The target is a UDP-N-acetylglucosamine kinase from Eubacteriales, or possibly one domain of it, with this sequence: MKTPYIRLNEKVVVIINGKGGAGKDTVCDITANFFKSETVSAITPIKKIAREFGWNGEKDKKSRKFLSDLKRAFINYNGLPNKYLEEEYYKFMESDIDILFVHIRENDQIDDFKRRVKSKCITLLIRTKVNNQSEIQYGNYSDDNVEDYNYDYYYLNNQPLENLSSDFLHFIMGVFKKEGVLCCENA

The starting design is a helical minibinder of 64 residues: NSEQAEKNMKEAEALLEKFKKEGITQKEIIEAVNLFLEKGISDELMDMLLEIYKESLKKRAAAQ

The two are predicted to dock like this:
Amino acid sequence: MKTPYIRLNEKVVVIINGKGGAGKDTVCDITANFFKSETVSAITPIKKIAREFGWNGEKDKKSRKFLSDLKRAFINYNGLPNKYLEEEYYKFMESDIDILFVHIRENDQIDDFKRRVKSKCITLLIRTKVNNQSEIQYGNYSDDNVEDYNYDYYYLNNQPLENLSSDFLHFIMGVFKKEGVLCCENA
Amino acid sequence: NSEQAEKNMKEAEALLEKFKKEGITQKEIIEAVNLFLEKGISDELMDMLLEIYKESLKKRAAAQ
């Protein structure tokens, strides 16, 4: 039996970013339980190429560095990741899906993809609270690059997993209300 | 039509009271949000609905 969905009166693209372990995938999965949404990632065509040429799907540090380097090479050579995302965006615009989550980590690629989107587009940073107040040290470290961008919205993932669903639902409903995309009249 | 708007508000308040007493499931919150949006229910009552859902999840987690 199909679960009903909360519908929007206008499609929205949500460019989503966050440090590793911040819960980006989890909040996208939560959203898909309530809204018609799909998720795409800038790394997908890179992973496809890597698999065709011997990457076995491992997620260790060596593999992550390899994928990152390969992605950078293709960004510089022909812009493959954002060309792929643009193709996925046009499929989304022809679909019955209301929300497209787009995972992009690099600030210049976020700006480039925003220029390709012709409909409502917002940026969202997922953050996590660092225990013992060490977040300033990590924030000054590698994570500062993710946070050096001026996002439209910020979500602090500071809930136990069992509460995250309701907390994020409240948050994202507020975002959609502010953006004027909540469906309320079907005249 | 203020008569219809008042009826819609009373029905929404009754539904909120039911959910507050009994709890609210994921399917029910989706249906209720869509209903509140369709009927033009105030932001205040919508916020109450979402808080009831949050409390319902907390109660279920605590009962485990």

The site on the target combines an N-terminal loop (Thr3 to Arg7), the helical residues Asn33 and Phe34, a helical stretch from Glu162 to Lys177, and a C-terminal loop (Leu182 to Glu185). The binder faces it with helices 2 and 3. Each variant is made from, and compared with, the best design so far, called the parent. All structures and binding effects here are computed, not measured.

The first variant, V33I/N34F, alters helix 2, where Val33 rests against target Ile6 and Met173, and Asn34 hydrogen-bonds to the target backbone at Tyr5 and Arg7. It ranks far lower than the starting design. No reliable complex emerges, plausibly because a phenylalanine side chain cannot replace those hydrogen bonds, although the two replacements are not separated here.

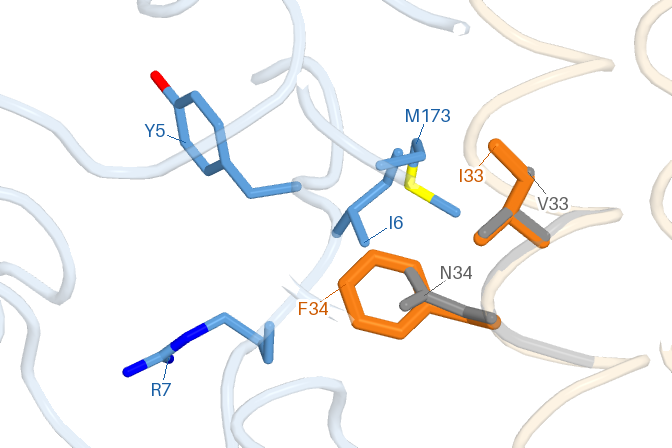
V33I/N34F overlaid on the parent's pose, with old side chains gray, new ones orange, and target Tyr5, Ile6, Arg7 and Met173 blue. These views use one predicted model apiece and draw its polar contacts as dashes; the text goes by what most predictions agree on, which may be fewer bonds.

On helix 3, L50N/E51K replaces a leucine lying against target Leu169 and His170 and a glutamate that grazes His170. The pair is predicted to diminish binding sharply. The binder cannot be placed with confidence, and a likely cause is that a small polar amide covers the nonpolar surface of Leu169 poorly.

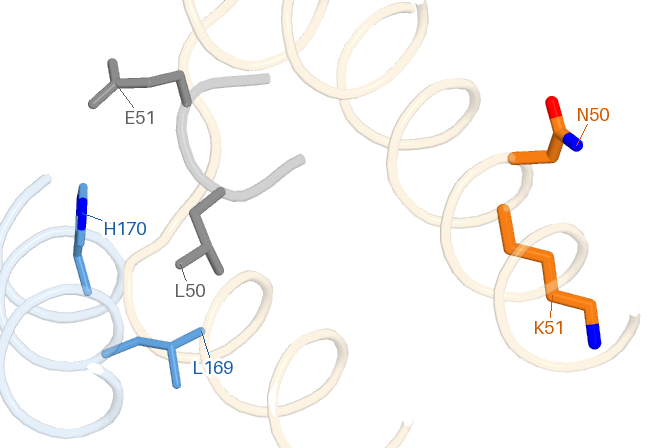
L50N/E51K overlaid on the parent's pose beside target Leu169 and His170.

D43A/D47E changes Asp43, which forms a salt bridge with target Lys177, and Asp47, which brushes target His170. This variant underperforms badly in silico and has no dependable binding mode. Alanine cannot pair with the lysine's charge, which probably matters more than lengthening the acid at position 47.

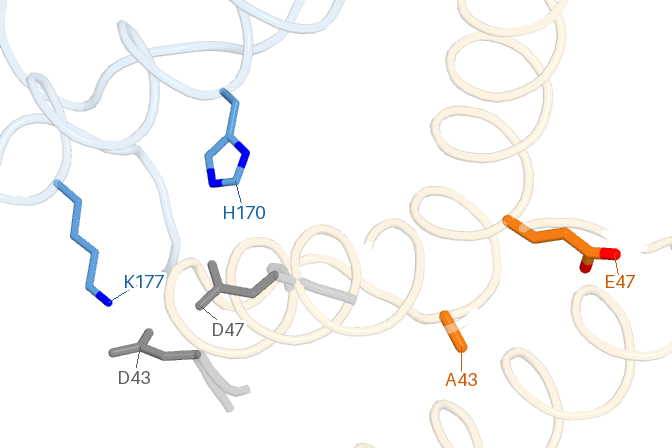
D43A/D47E superimposed on the parent's pose near target His170 and Lys177.

K10A/Y53F involves Lys10 on helix 1, which has no lasting target contact, and Tyr53 on helix 3, which sits against target Phe34, Ser166 and Leu169. The modelled interaction gets stronger, and the variant becomes the parent. Ala10 stays out of the interface and Phe53 keeps the tyrosine's partners. Binder Gln26 gains a hydrogen bond to the backbone of target Asn33, and binder Ile30 reaches target Ile6. A ring without a hydroxyl may better suit this largely nonpolar patch, though Ala10 could also contribute by stabilizing its helix.

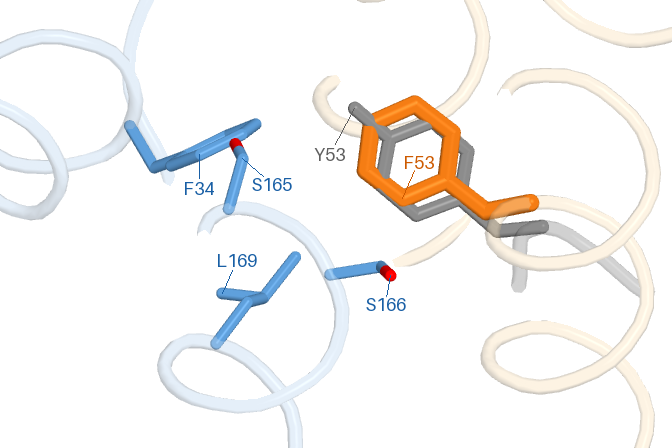
Y53F among target Phe34, Ser165, Ser166 and Leu169.

In L37I/A63K, the residues replaced are Leu37 on helix 2, which contacts target Leu182, and Ala63 at the end of helix 3, which has no steady partner. The variant ranks lower. Ile37 still meets Leu182 and Lys63 makes no persistent contact, so the contacts do not explain the decline.

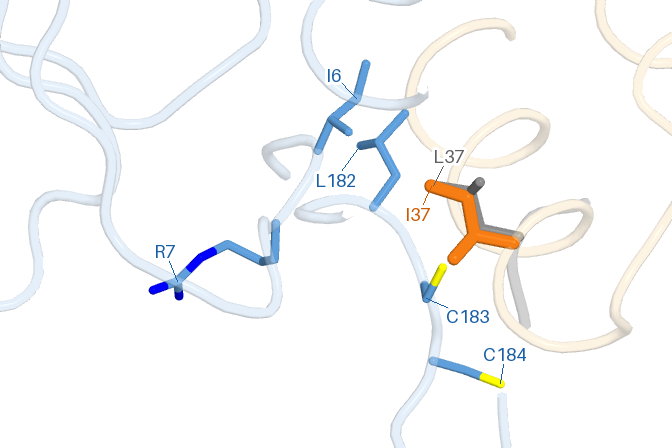
L37I with target Ile6, Arg7 and Leu182 to Cys184.

E38Q/E51N turns two acids into amides: Glu38 on helix 2, which has no stable contact in this parent, and Glu51, at the edge of target His170. Predicted binding is essentially unchanged, and the parent is kept. Gln38 skims target Cys184, while binder Asn51 and Lys54 both hydrogen-bond to His170. These gains may be offset by the loss of the bond from binder Gln26 to target Asn33, or may add little in competition with water.

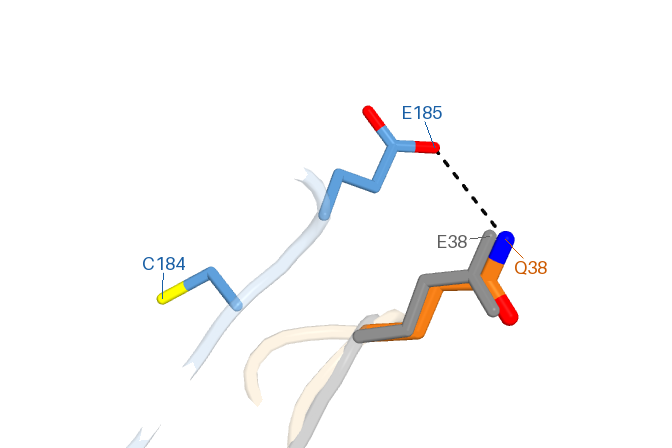
E38Q beside target Cys184 and Glu185.

F53M/L57V replaces the ring that lies against target Phe34, Ser166 and Leu169, along with a helix 3 leucine that also touches Ser166. The combination is expected to hurt binding. Met53 keeps Ser166 and Leu169 but loses Phe34, Val57 only grazes target Glu162 and Asn163, and binder Ile30 loses target Ile6. A flexible methionine may be a poor substitute for ring-to-ring packing, though the shorter valine could share the blame.

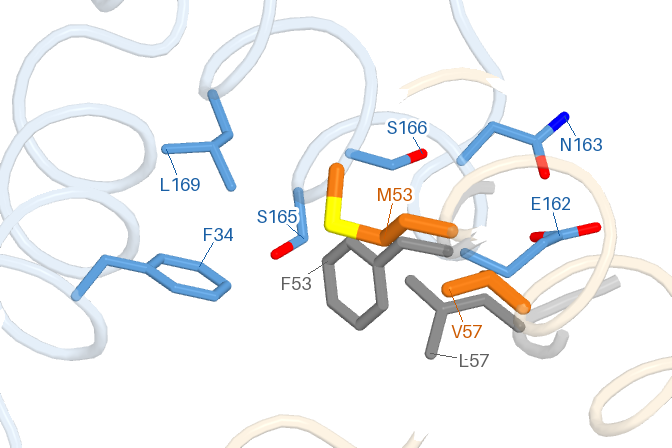
F53M/L57V with target Phe34, Glu162, Asn163, Ser166 and Leu169.

N34V/D43W exchanges the asparagine that bonds to the backbone of target Tyr5 and Arg7 and touches Ile6, and the aspartate paired with target Lys177. The variant ranks far below the parent, and its position on the target is uncertain. Neither new side chain can reproduce the original polar interactions, so either loss could be responsible.

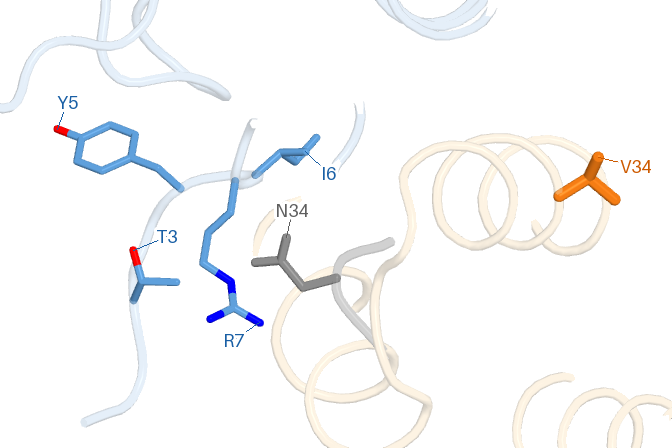
N34V overlaid on the parent's pose near target Thr3, Tyr5, Ile6 and Arg7.

V33D/L37I acts on neighboring turns of helix 2, where Val33 meets target Ile6 and Met173, and Leu37 meets target Leu182. Binding is predicted to diminish greatly, with no convincing docked arrangement. Since L37I accompanies a milder decline in L37I/A63K, the likelier culprit is the charge of Asp33, which would be costly to bury between nonpolar side chains.

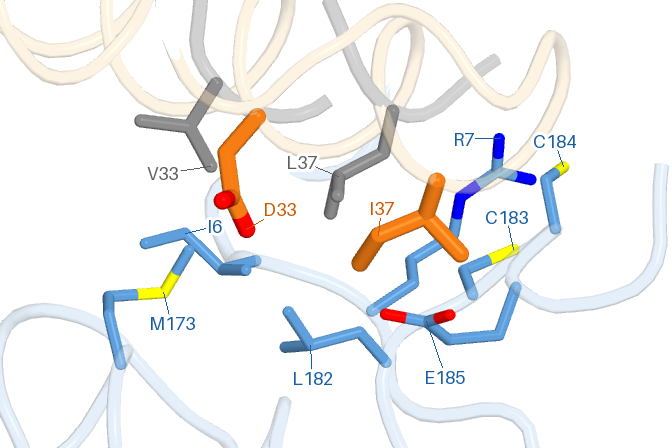
V33D/L37I superimposed on the parent's pose with target Ile6, Met173 and Leu182 to Glu185.

L37F/L50N replaces two leucines, the first against target Leu182 and the second against target Leu169 and His170. In silico it underperforms by a wide margin, and no trustworthy complex forms. Both variants carrying Asn50 behave this way, which suggests that position 50 needs a nonpolar surface and leaves the effect of Phe37 unknown.

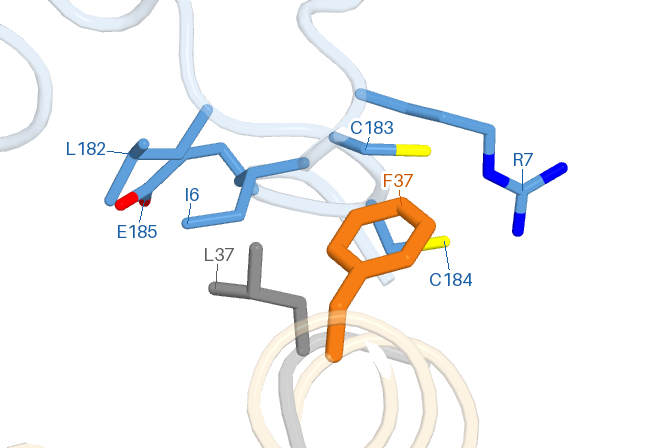
L37F overlaid on the parent's pose near target Ile6, Arg7 and Leu182 to Glu185.

V33I/K54G alters the valine touching target Ile6 and Met173 and a helix 3 lysine resting on target Ser166. The pair is predicted to boost binding, and both replacements are carried forward. Ile33 retains the valine's partners, Gly54 hardly reaches Ser166, and binder Ile29 eases off target Phe34. Isoleucine's extra carbon may fill the nonpolar space better, although its effect cannot be separated from that of Gly54. Its acceptance here also points to N34F as the problem in the first variant.

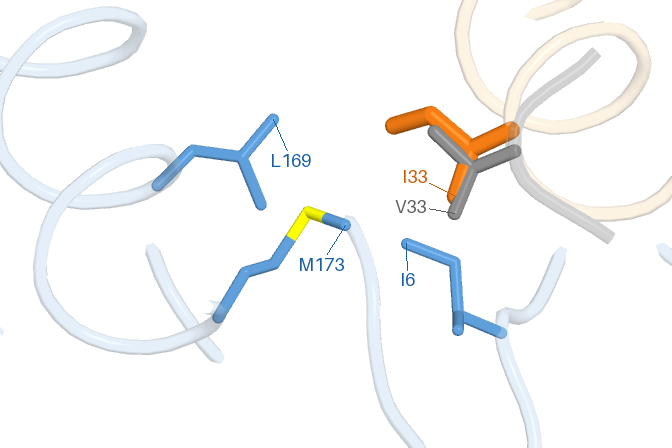
V33I beside target Ile6, Leu169 and Met173.

D43L/L57F changes the salt-bridge partner of target Lys177 and a leucine that now only skirts target Glu162, Ser165 and Ser166. The modelled interaction gets much weaker. Leu43 still lies against Lys177 but offers no charge, Phe57 merely brushes Glu162, and binder Asp47 stops packing against target His170. Touching Lys177 is apparently no substitute for pairing with it, though Phe57 may carry its own cost.

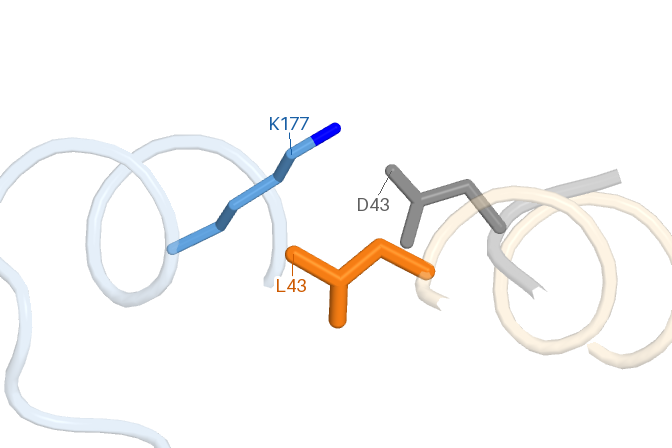
D43L next to target Lys177.

On helix 2, I29Y/I30V replaces Ile29, in marginal contact with target Phe34, and Ile30, which nestles against target Pro4, Tyr5 and Phe34. This is expected to hurt binding severely. Tyr29 meets target Phe34 and Leu169, while Val30 keeps Pro4 and Tyr5 but trades Phe34 for Ile6. On helix 3, binder Asp47 takes over the Lys177 salt bridge from Asp43 and loses its hydrogen bond to target His170, and binder Met46 leaves target Met173. Such distant changes suggest that redistributing bulk on helix 2 shifts how the whole binder sits.

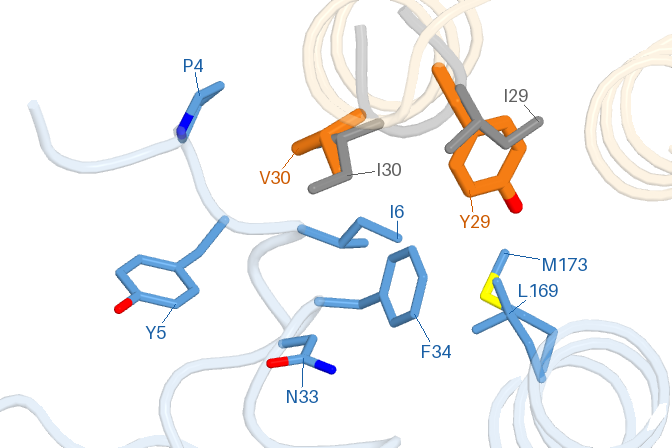
I29Y/I30V with target Pro4, Tyr5, Ile6, Phe34 and Leu169.

L37V/L50Y returns to Leu37, now touching target Leu182 and Cys184, and Leu50, on target Leu169 and His170. It outperforms the parent in silico and takes its place. Val37 contacts Leu182 and Cys183, and Tyr50 adds target Met173 to the leucine's partners. Binder Ile33 reaches Leu169, and binder Glu38 gains a salt bridge with target Arg7 and a backbone-to-backbone hydrogen bond with target Glu185, while binder Asp43 and Met46 lose some packing. The smaller valine may let the target's C-terminal loop settle closer while the ring covers more of the target helix, but neither replacement is tested alone.

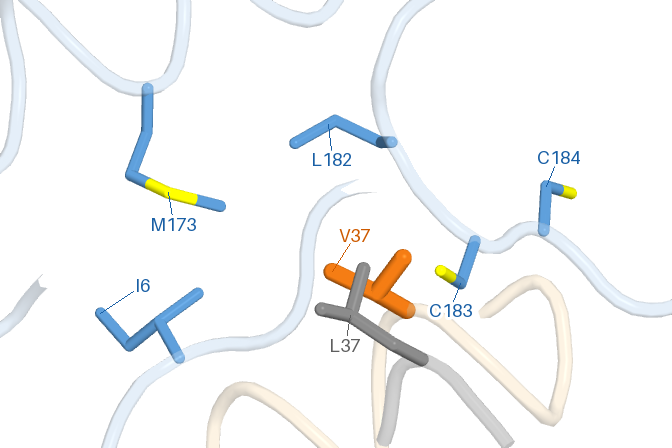
L37V among target Ile6, Met173, Leu182, Cys183 and Cys184.

Q26A/E38Q alters both ends of helix 2. Gln26 bonds to the backbone of target Asn33 and touches Phe34, while Glu38 pairs with target Arg7 and lies against the similarly charged Glu185. The variant is predicted to diminish binding. Ala26 has no steady contact, and Gln38 keeps its backbone bond and packing with Glu185 but lacks the salt bridge. Binder Ile29 regains target Phe34, yet binder Ile30 and Asn34 lose target Ile6, and Asn34 loses its bond to Arg7. The lost polar links probably outweigh any relief of charge repulsion.

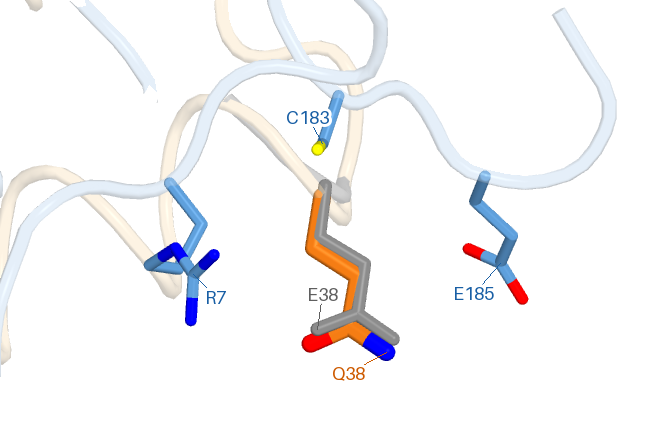
E38Q with target Arg7, Cys183 and Glu185.

V37I/Y50F adds a carbon to the valine against target Leu182 and Cys183, and removes the hydroxyl from the tyrosine against target Leu169, His170 and Met173. The modelled interaction weakens. Phe50 keeps the same partners, but Ile37 makes only glancing contacts, binder Ile30 and Asn34 lose target Ile6, and binder Ile33 loses Leu169. Every variant with Ile37 ranks below its parent, which suggests a poor fit there, though a role for the hydroxyl cannot be excluded.

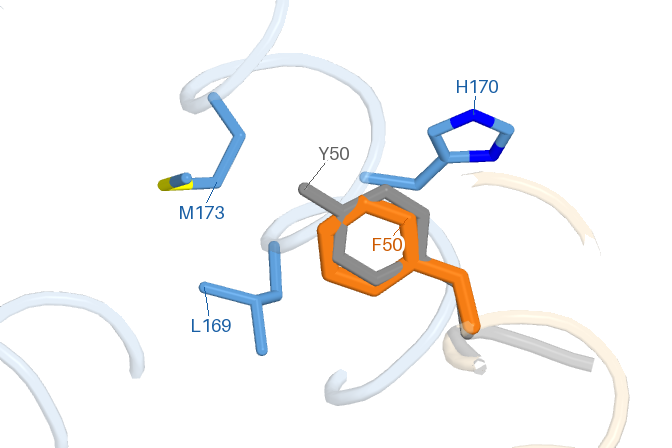
Y50F beside target Leu169, His170 and Met173.

The best design overall carries K10A/V33I/L37V/L50Y/Y53F/K54G, ranks far higher than the start, and has a confidently predicted interface. Its sequence is: NSEQAEKNMAEAEALLEKFKKEGITQKEIIEAINLFVEKGISDELMDMLYEIFGESLKKRAAAQ

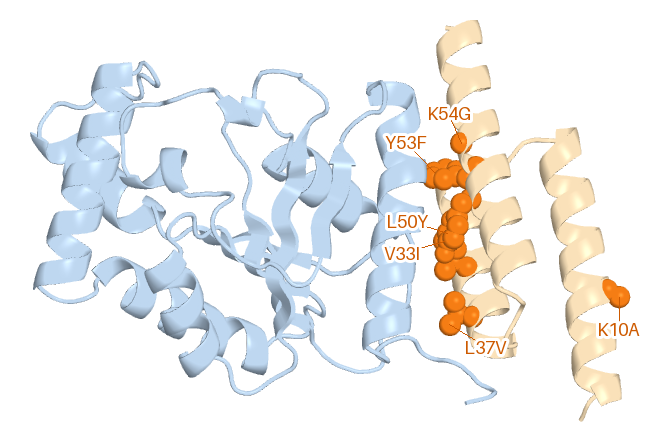
The whole final complex, with the target pale blue, the binder pale orange, and side chains that differ from the start as orange spheres.

Against this target, the predictions favor a nonpolar center bordered by specific polar contacts. On binder helix 2, branched aliphatic side chains suit the surface: Ile30 against target Pro4, Tyr5, Ile6 and Phe34, Ile33 against target Ile6, Leu169 and Met173, and a compact Val37 against target Leu182 and Cys183. On helix 3, aromatic rings are favored, with Tyr50 over target Leu169, His170 and Met173, and Phe53 against target Phe34, Ser166 and Leu169. Around this center, the preferred design keeps amides at binder positions 26 and 34 to bond with the target backbone, and acids at 38 and 43 to pair with target Arg7 and Lys177.

The predictions disfavor a charge at binder position 33, a small polar residue at 50, and nonpolar replacements for Asn34 or Asp43, all of which accompany large declines. Isoleucine at 37, loss of the ring at 53, and the I29Y/I30V combination also appear best avoided. Because the replacements come in pairs, these preferences are inferences, firmest where several variants agree, as they do for keeping Asn34 and Asp43.